Client: A tyrosine sits in a loop of my target, a nuclear transport factor 2 family protein from Bacteroidota, and both chains of my antibody Fv meet it. What suits the surface around it?

Target: MKQIKQTIEAFVKGGDTNDKELLDKVVHPAYQNIQDGFFKEKGIYVISKTEYLDLVDKKTFGGSPRTIHYESLEQMGNIAIAKVVLESKYLKFFSTIVSVFESDRWLVISNIPIVEIKEPIA

Starting Fv: VH: EVQLVQSGAEVKKPGESLKISCKGSGYTFTNAFIGWVRQMPGKGLEWMGIIVLGFDTIRYSPSFQGQVTISADKSITTAYLQWSSLKASDTAMYYCAREDLNYGAGETLLWGQGTLVTVSS VL: DIVMTQTPLSSPVTLGQPASISCRSSQSLDNDHGGSDLSWLQQRPGQPPRLLIYEASNRASGVPDRFSGSGAGTDFTLKISRVEAEDVGVYYCMQDDDLKWTFGGGTKVEIK

Predicted starting complex, target first:
């Protein structure tokens, strides 16, 4: 559980700090980022590890510090599924993050974000 | 590299309509807020409203609600500010400004060059 | 609604001397990430505003190190360690939280 959370938190921090090298260490080669919408286009998009790292490196994705709240974290052997709520300055992310244990380490293999504009504080 | 280019100066009469534009280039348009700011001659900056392009959200300052319309055409990376009936008191410089949703990119707030609107009889 | 109050309204300064500008907000601008949602803008005569400082203390790209920001909560300060001729203009603090922008009234910096 601690190691899984450490991997997820490194994955989030890698995006938040535009750190391609950190992401490369914690993201599985078969990674898929699955989201509804890509920039101004609606529809389901699947983004590979190479594409995701490039988008973060070029500051197209990421760059905002986010807090992490775990809604759930379930481990089934070498697979872990986390549902997290991430919050940045303007955005709230409802993300499903899948990690796998391989070669003595946990790696993030999928991220499924649903993104909303944060509501103003009433 | 990254620019906001606004439409040219306008000279109008009271009662006329007007739509001014703010075109983004060199970056992803949909990862941003586009805000409109009025500066009356010799005065400070006044926030008019914003549009969040990727989420189709528009928010107006209470002082400008119902006075102007903010819109965008994502296909040409352009935001708009529009009056249905101009008043002489609308004479001002109008700026658009862009704020990136990504904090870690450095310069997150970028301003257009301004559009001078003159409304006189 | 947040009110932003700047002092002084005008700051005439001898070239090479320091300038200091204060901004006070009616509510705390501290965010959940350890920073403050306060920016400083510079508007040179005849030009659009330009970002100088974000999150109270971080210089924007290309901003000289003679500009510094400090503060937290409700009280913020912009300092120019040695005013140069190109620093003439009006300086605004700006709150940019919750999808709304609030500007201070501005401080005019000019050379005496």
């Amino acid at each position: 559980m601690k190691q899984i959370k450490q991997t997820i938190e490194a994955f989030v921090k890698g995006g938040d700090t535009n750190d391609k090298e950190l992401l490369d260490k914690v993201v599985h080669p078969a990674y898929q980022n699955i989201q509804d919408g890509f920039f101004k286009e609606k529809g389901i998009y699947v983004i590979s590890k190479t594409e995701y790292l490039d988008l973060v490196d070029k500051k197209t994705f990421g760059g905002s510090p986010r807090t992490i709240h775990y809604e759930s974290l379930e481990q089934m052997g070498n697979i872990a599924i986390a549902k997290v709520v991430l919050e940045s300055k303007y955005l709230k992310f409802f993300s499903t993050i899948v990690s796998v244990f391989e070669s003595d380490r946990w790696l993030v293999i999928s991220n499924i974000p649903i993104v909303e504009i944060k509501e103003p504080i009433a | 590299e990254v620019q906001l280019v606004q439409s040219g100066a306008e000279v109008k009469k009271p009662g006329e309509s007007l739509k001014i534009s703010c075109k983004g280039s060199g970056y992803t348009f949909t990862n941003a807020f586009i805000g409109w700011v009025r500066q009356m001659p010799g005065k400070g900056l006044e926030w008019m409203g914003i549009i969040v392009l990727g989420f189709d959200t528009i928010r107006y300052s209470p002082s400008f609600q119902g006075q102007v319309t903010i819109s965008a055409d994502k296909s040409i990376t352009t935001a708009y500010l529009q009056w249905s009936s101009l008043k002489a008191s609308d004479t001002a410089m109008y700026y658009c400004a862009r704020e990136d949703l990504n904090y870690g990119a450095g310069e997150t707030l970028l301003w257009g060059q301004g559009t001078l609107v003159t409304v006189s009889s | 609604d947040i009110v932003m109050t700047q002092t002084p309204l005008s700051s005439p300064v001898t070239l090479g001397q320091p300038a200091s500008i204060s901004c006070r907000s009616s509510q705390s601008l501290d965010n959940d990430h350890g920073g403050s949602d306060l920016s400083w803008l510079q508007q040179r005569p005849g030009q659009p505003p330009r970002l100088l400082i974000y999150e109270a203390s971080n210089r924007a790209s290309g901003v000289p190190d003679r500009f510094s920001g400090s503060g937290a909560g409700t009280d913020f300060t912009l300092k120019i360690s040695r005013v140069e001729a190109e620093d003439v203009g009006v300086y605004y603090c700006m709150q940019d939280d919750d999808l709304k922008w609030t500007f201070g009234g501005g401080t005019k910096v000019e050379i005496k």

Consultant: Every structure and binding outcome here is computed, not measured. H: and L: mark the binder's heavy and light chains, each numbered sequentially; target residues have no prefix. Your tyrosine, Tyr90, lies against H:Phe33, H:Leu101 and L:Leu99 and hydrogen-bonds to H:Glu99. Its neighbour Lys89 forms salt bridges with L:Asp37 and L:Asp96. Each design is built on and compared with the best so far, the reference.

Client: What do H:Asn102→Gln and L:His33→Phe do?

Consultant: Predicted affinity rises, and this becomes the reference. L:Phe33 keeps histidine's contacts with Pro65 and Arg66 and extends to Thr67, Glu87 and Ser88, so a less polar ring may cover that patch better. H:102 trades a hydrogen bond to the Thr60 backbone for one from its own backbone to Ser64. Either edit could be responsible.

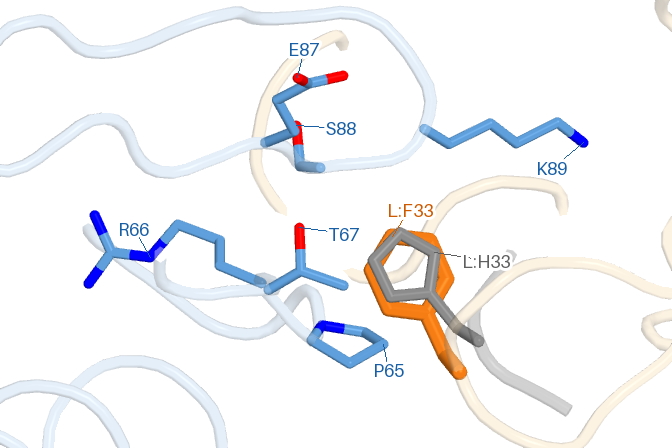
L:His33→Phe, old side chain gray and new orange, with target residues including Pro65, Thr67 and Glu87 in blue. Throughout, dashed lines are the polar contacts of just the one model drawn; the description keeps to bonds found in a majority of the models.

Client: And H:Thr30→Gln with H:Arg59→Tyr?

Consultant: Computed binding is about level, so the reference stays. The new side chains still meet Lys40 and Pro120, respectively, but hydrogen bonds to the Lys40 and Lys118 backbones disappear, apparently at little cost.

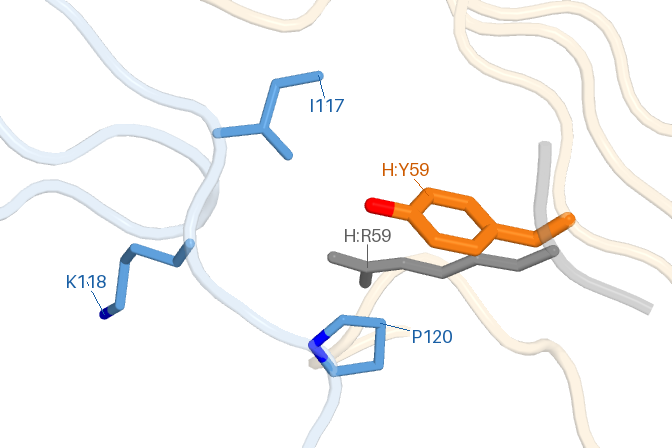
H:Arg59→Tyr beside target Ile117, Lys118 and Pro120.

Client: How about H:Val52→Ile and L:Phe33→His?

Consultant: That design underperforms in silico and is dropped. Isoleucine touches Ile117 as valine does, while histidine retreats to Pro65 and Arg66. The smaller footprint is a plausible cause, though extra bulk at H:52 may contribute.

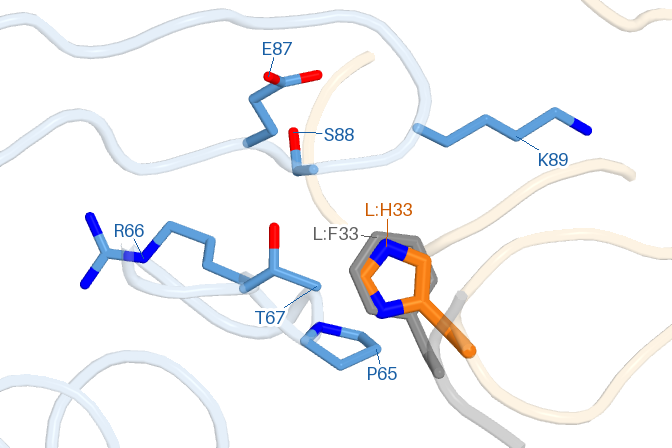
L:Phe33→His beside target Pro65, Arg66, Thr67, Glu87 and Ser88.

Client: What happens with H:Tyr103→Phe and H:Gly104→Glu?

Consultant: Predicted affinity hardly moves, and neither is kept. H:Phe103 retains Gly63 but loses Lys59, and H:104 exchanges its backbone hydrogen bond to Ser64 for contact with Pro65. New hydrogen bonds from H:Gln102 to the Lys59 and Gly62 backbones may compensate.

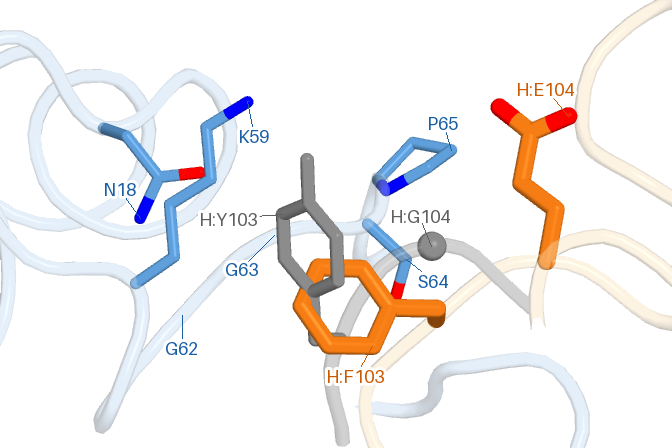
H:Tyr103→Phe and H:Gly104→Glu near target Lys59, Gly63, Ser64 and Pro65.

Client: And H:Phe55→Asp with H:Tyr103→Asn?

Consultant: The modelled interaction gets weaker, so the reference stands. H:Phe55 lies across Leu91, Val115, Glu116 and Ile117, whereas aspartate only grazes Ile117. A short, charged side chain probably suits this largely hydrophobic surface poorly. H:Asn103 loses Gly63, but stays against Lys59 and hydrogen-bonds to its backbone.

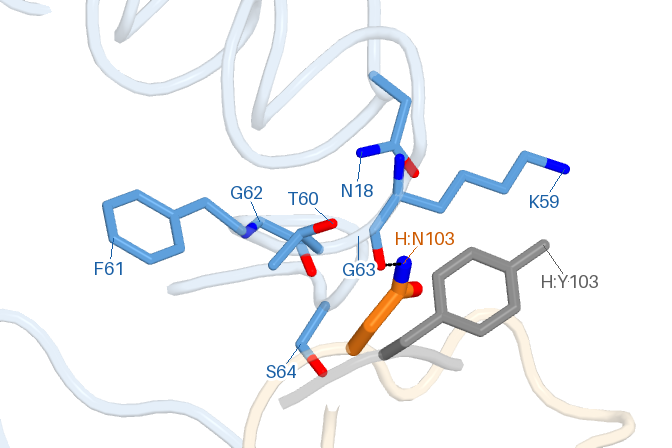
H:Tyr103→Asn with target Asn18 and the loop from Lys59 to Ser64.

Client: What about H:Thr28→Asp and L:Asp96→Val?

Consultant: By the model, binding is about as likely as before, and neither carries forward. H:28 goes from no lasting contact to brushing Lys40. L:96 replaces its hydrogen bond to Tyr90 with nonpolar contact against that residue, perhaps an even exchange.

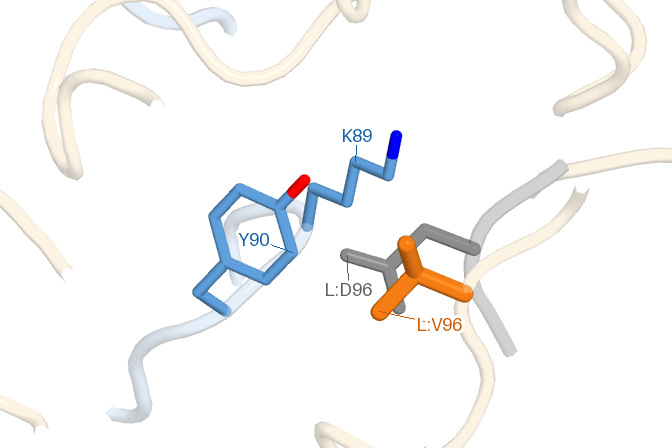
L:Asp96→Val beside target Lys89 and Tyr90.

Client: How do H:Val52→Trp and L:Asp37→Glu fare?

Consultant: Predicted affinity falls sharply, and both are discarded. In the reference, H:Val52 meets Ile117 and L:Asp37 pairs with Lys89. The variant cannot be placed reliably, so its contacts are unknown. Tryptophan may be too large, or the longer acid may misalign the salt bridge.

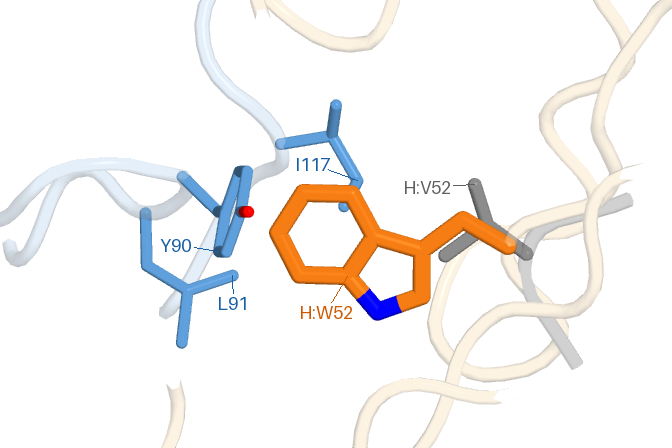
H:Val52→Trp laid onto the reference pose, near target Tyr90, Leu91 and Ile117.

Client: And H:Phe55→Ile with H:Gly106→Ile?

Consultant: Computed binding goes down steeply; the reference is unchanged. There is no trustworthy pose to read. Isoleucine may fail to replace the flat ring over Leu91 and Val115 to Ile117. H:Gly106 has no stable target contact, but a branched residue there could distort its loop.

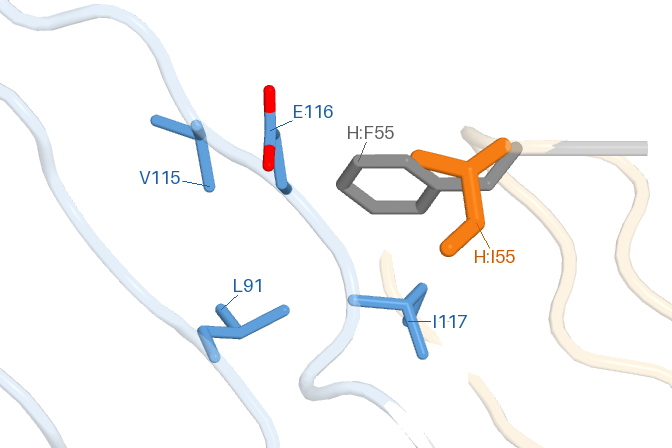
H:Phe55→Ile laid onto the reference pose, near target Leu91, Val115, Glu116 and Ile117.

Client: What comes of H:Asn31→Asp and H:Asp100→Met?

Consultant: The design roughly ties in silico and is set aside. H:31 loosens its contact with Phe39, H:100 only skims Tyr90 either way, and H:Tyr103 loses Gly63. Both edited positions look peripheral.

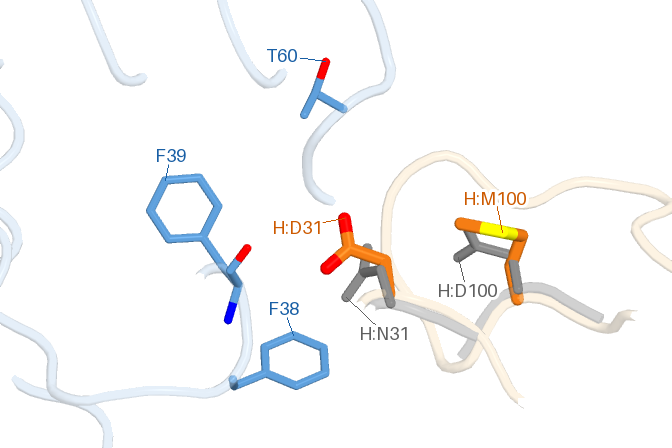
H:Asn31→Asp and H:Asp100→Met with target Phe38, Phe39 and Thr60.

Client: How about H:Gly54→Tyr and H:Tyr103→Gln?

Consultant: The modelled interaction gets stronger, giving a new reference. Where glycine makes no lasting contact, H:Tyr54 rests on Gly37 and Phe38 and hydrogen-bonds to the Asp36 and Phe38 backbones. H:Gln103 keeps Lys59, gives up Gly63 and bonds to the Lys59 and Gly62 backbones, while H:Gln102 gains Phe61 and Gly62. Both edits plausibly help by giving exposed target backbone a polar partner.

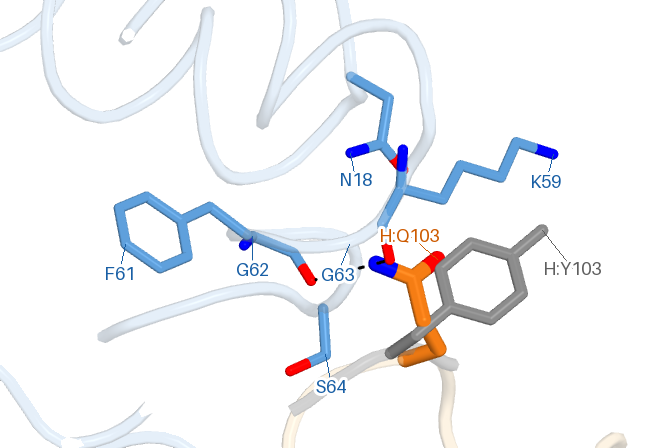
H:Tyr103→Gln near target Lys59, Phe61, Gly62 and Gly63.

Client: And H:Gly106→Ala with L:Phe33→Asp?

Consultant: This design is less likely to bind, by the model, and is not kept. H:106 remains at the fringe of Lys89. The ring's spread over Pro65, Arg66, Thr67 and Ser88 shrinks to aspartate's faint touch on Pro65, which seems the likelier cause.

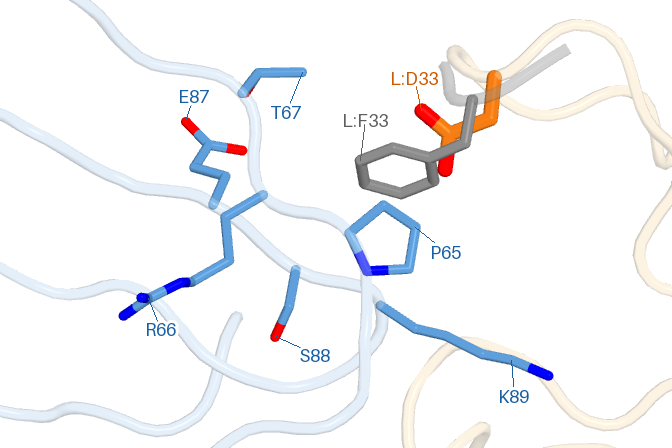
L:Phe33→Asp beside target Pro65, Arg66, Thr67 and Ser88.

Client: What do L:Asp32→Lys and L:Asp98→Gln do?

Consultant: Computed binding goes up, and both join the reference. L:Asp32 scarcely reaches Thr67, but lysine forms a salt bridge with Glu87. L:98 leaves Ile121, keeps Pro120, adds Lys118 and Glu119, and hydrogen-bonds to the Lys89 backbone. Removing acids near Glu87 and Glu119 may improve the charge match, though the edits' shares cannot be separated.

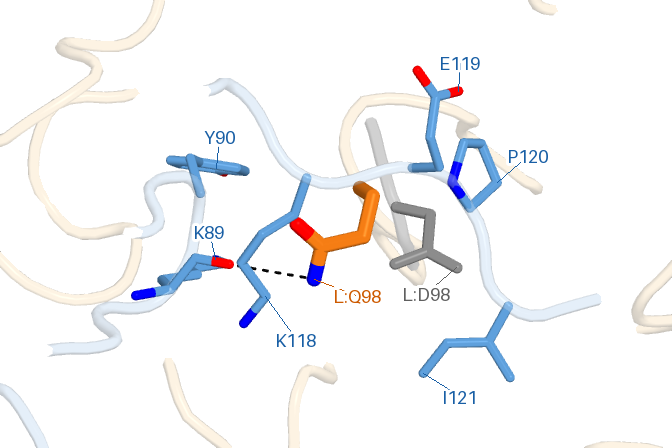
L:Asp98→Gln with target Lys89, Tyr90 and Lys118 to Ile121.

Client: What about H:Val52→Tyr and L:Gln27→Tyr?

Consultant: The design underperforms badly in silico, so the reference holds. H:Tyr52 reaches beyond Ile117 to Pro120 and the Lys118 backbone, but the binder shifts and H:Tyr54 loses Gly37 and Phe39. L:27 loses a marginal contact with Ala122. The large ring at H:52 probably gains its contacts by displacing its neighbours.

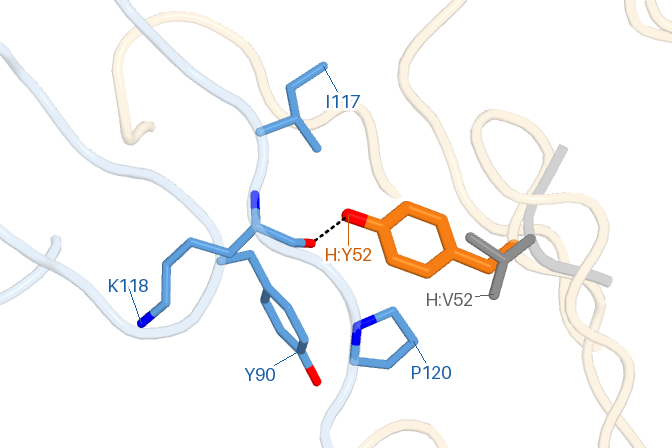
H:Val52→Tyr, with the old binder laid onto the new pose, near target Ile117, Lys118 and Pro120.

Client: And H:Gln102→Phe with L:Asp97→Thr?

Consultant: Predicted affinity falls, and neither is retained. H:Gln102 touches Phe61 and hydrogen-bonds with Thr60, Gly62 and Ser64; phenylalanine, lacking the amide, leans on Leu91 instead. L:Asp97 lies against Pro120 and Ile121 and bonds to the Ile121 and Ala122 backbones, while threonine holds none of these. Either lost network could explain the drop.

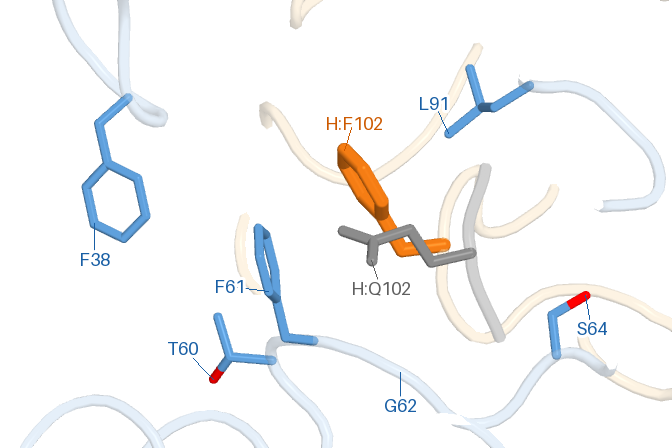
H:Gln102→Phe among target Thr60, Phe61, Gly62, Ser64 and Leu91.

Client: How do H:Gly104→Asn and H:Thr108→Ile fare?

Consultant: The design outperforms the reference in silico and replaces it. The edited residues' contacts do not explain why: H:104 keeps its backbone bond to Gly63, and H:108 has no steady contact either way. The loop may settle differently, since H:Gln103 gains a hydrogen bond to Asn18 and H:Ala105 gains Ser64 and Lys89, although H:Gln102 loses Phe61 and L:Phe33 loses Pro65.

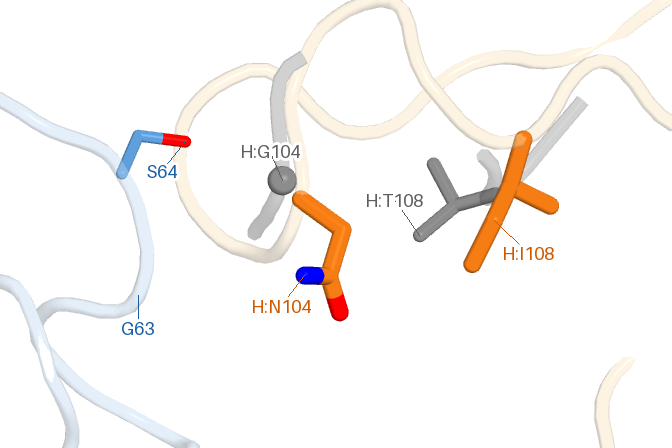
H:Gly104→Asn and H:Thr108→Ile with target Gly63 and Ser64.

Client: What happens with H:Tyr54→Met and H:Asp100→Ser?

Consultant: Computed binding goes down, leaving the reference in place. Methionine merely brushes Lys40, giving up tyrosine's contacts with Gly37, Phe38 and Lys42 and its bond to the Phe38 backbone. H:100 still only skims Tyr90. Losing the ring and hydroxyl is the likelier cause, but H:Gln103 also loses Asn18 and Lys59.

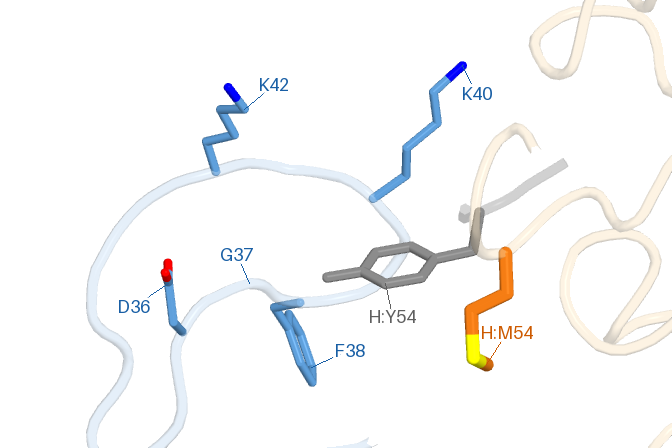
H:Tyr54→Met near target Gly37, Phe38, Lys40 and Lys42.

Client: Which design comes out best overall?

Consultant: The one combining H:Gly54→Tyr, H:Asn102→Gln, H:Tyr103→Gln, H:Gly104→Asn, H:Thr108→Ile, L:Asp32→Lys, L:His33→Phe and L:Asp98→Gln. By the model, it is far more likely to bind than the start, and its interface is confidently predicted.

Final Fv: VH: EVQLVQSGAEVKKPGESLKISCKGSGYTFTNAFIGWVRQMPGKGLEWMGIIVLYFDTIRYSPSFQGQVTISADKSITTAYLQWSSLKASDTAMYYCAREDLQQNAGEILLWGQGTLVTVSS VL: DIVMTQTPLSSPVTLGQPASISCRSSQSLDNKFGGSDLSWLQQRPGQPPRLLIYEASNRASGVPDRFSGSGAGTDFTLKISRVEAEDVGVYYCMQDDQLKWTFGGGTKVEIK

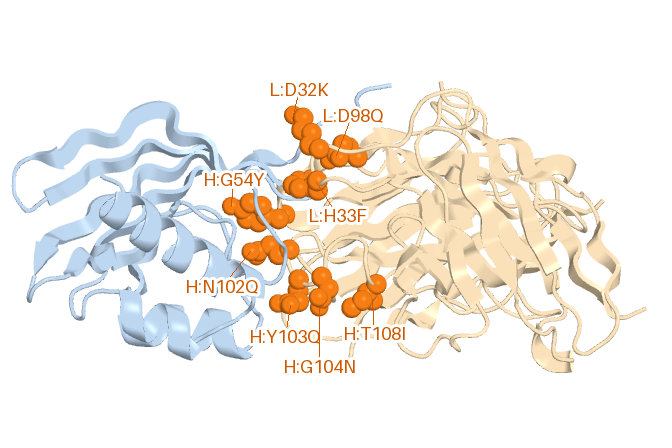
The whole final complex, target pale blue and binder pale orange, with side chains that differ from the start as orange spheres.

Client: So what does this target want from a binder?

Consultant: The predictions favor enclosing Tyr90 with H:Phe33, H:Leu101 and L:Leu99, with H:Glu99 and L:Asp96 supplying hydrogen bonds. They favor complementary charges nearby: L:Asp37 and L:Glu55 for Lys89, and L:Lys32 for Glu87. Aromatic rings are preferred at H:55 over Leu91 and Val115 to Ile117, at H:54 against Gly37 and Phe38, and at L:33 beside Thr67 and Ser88. Glutamines at H:102 and H:103 suit the loop from Lys59 to Ser64, while polar L:Asp97 and L:Gln98 hold the target's tail.

Because the edits come in pairs, single-position advice is an inference. With that caution, the predictions favor keeping valine at H:52 and avoiding large rings there, aspartate in place of H:Phe55 or L:Phe33, aliphatic replacements at H:54 or H:55, a hydrophobic ring at H:102, and bulk at H:Gly106.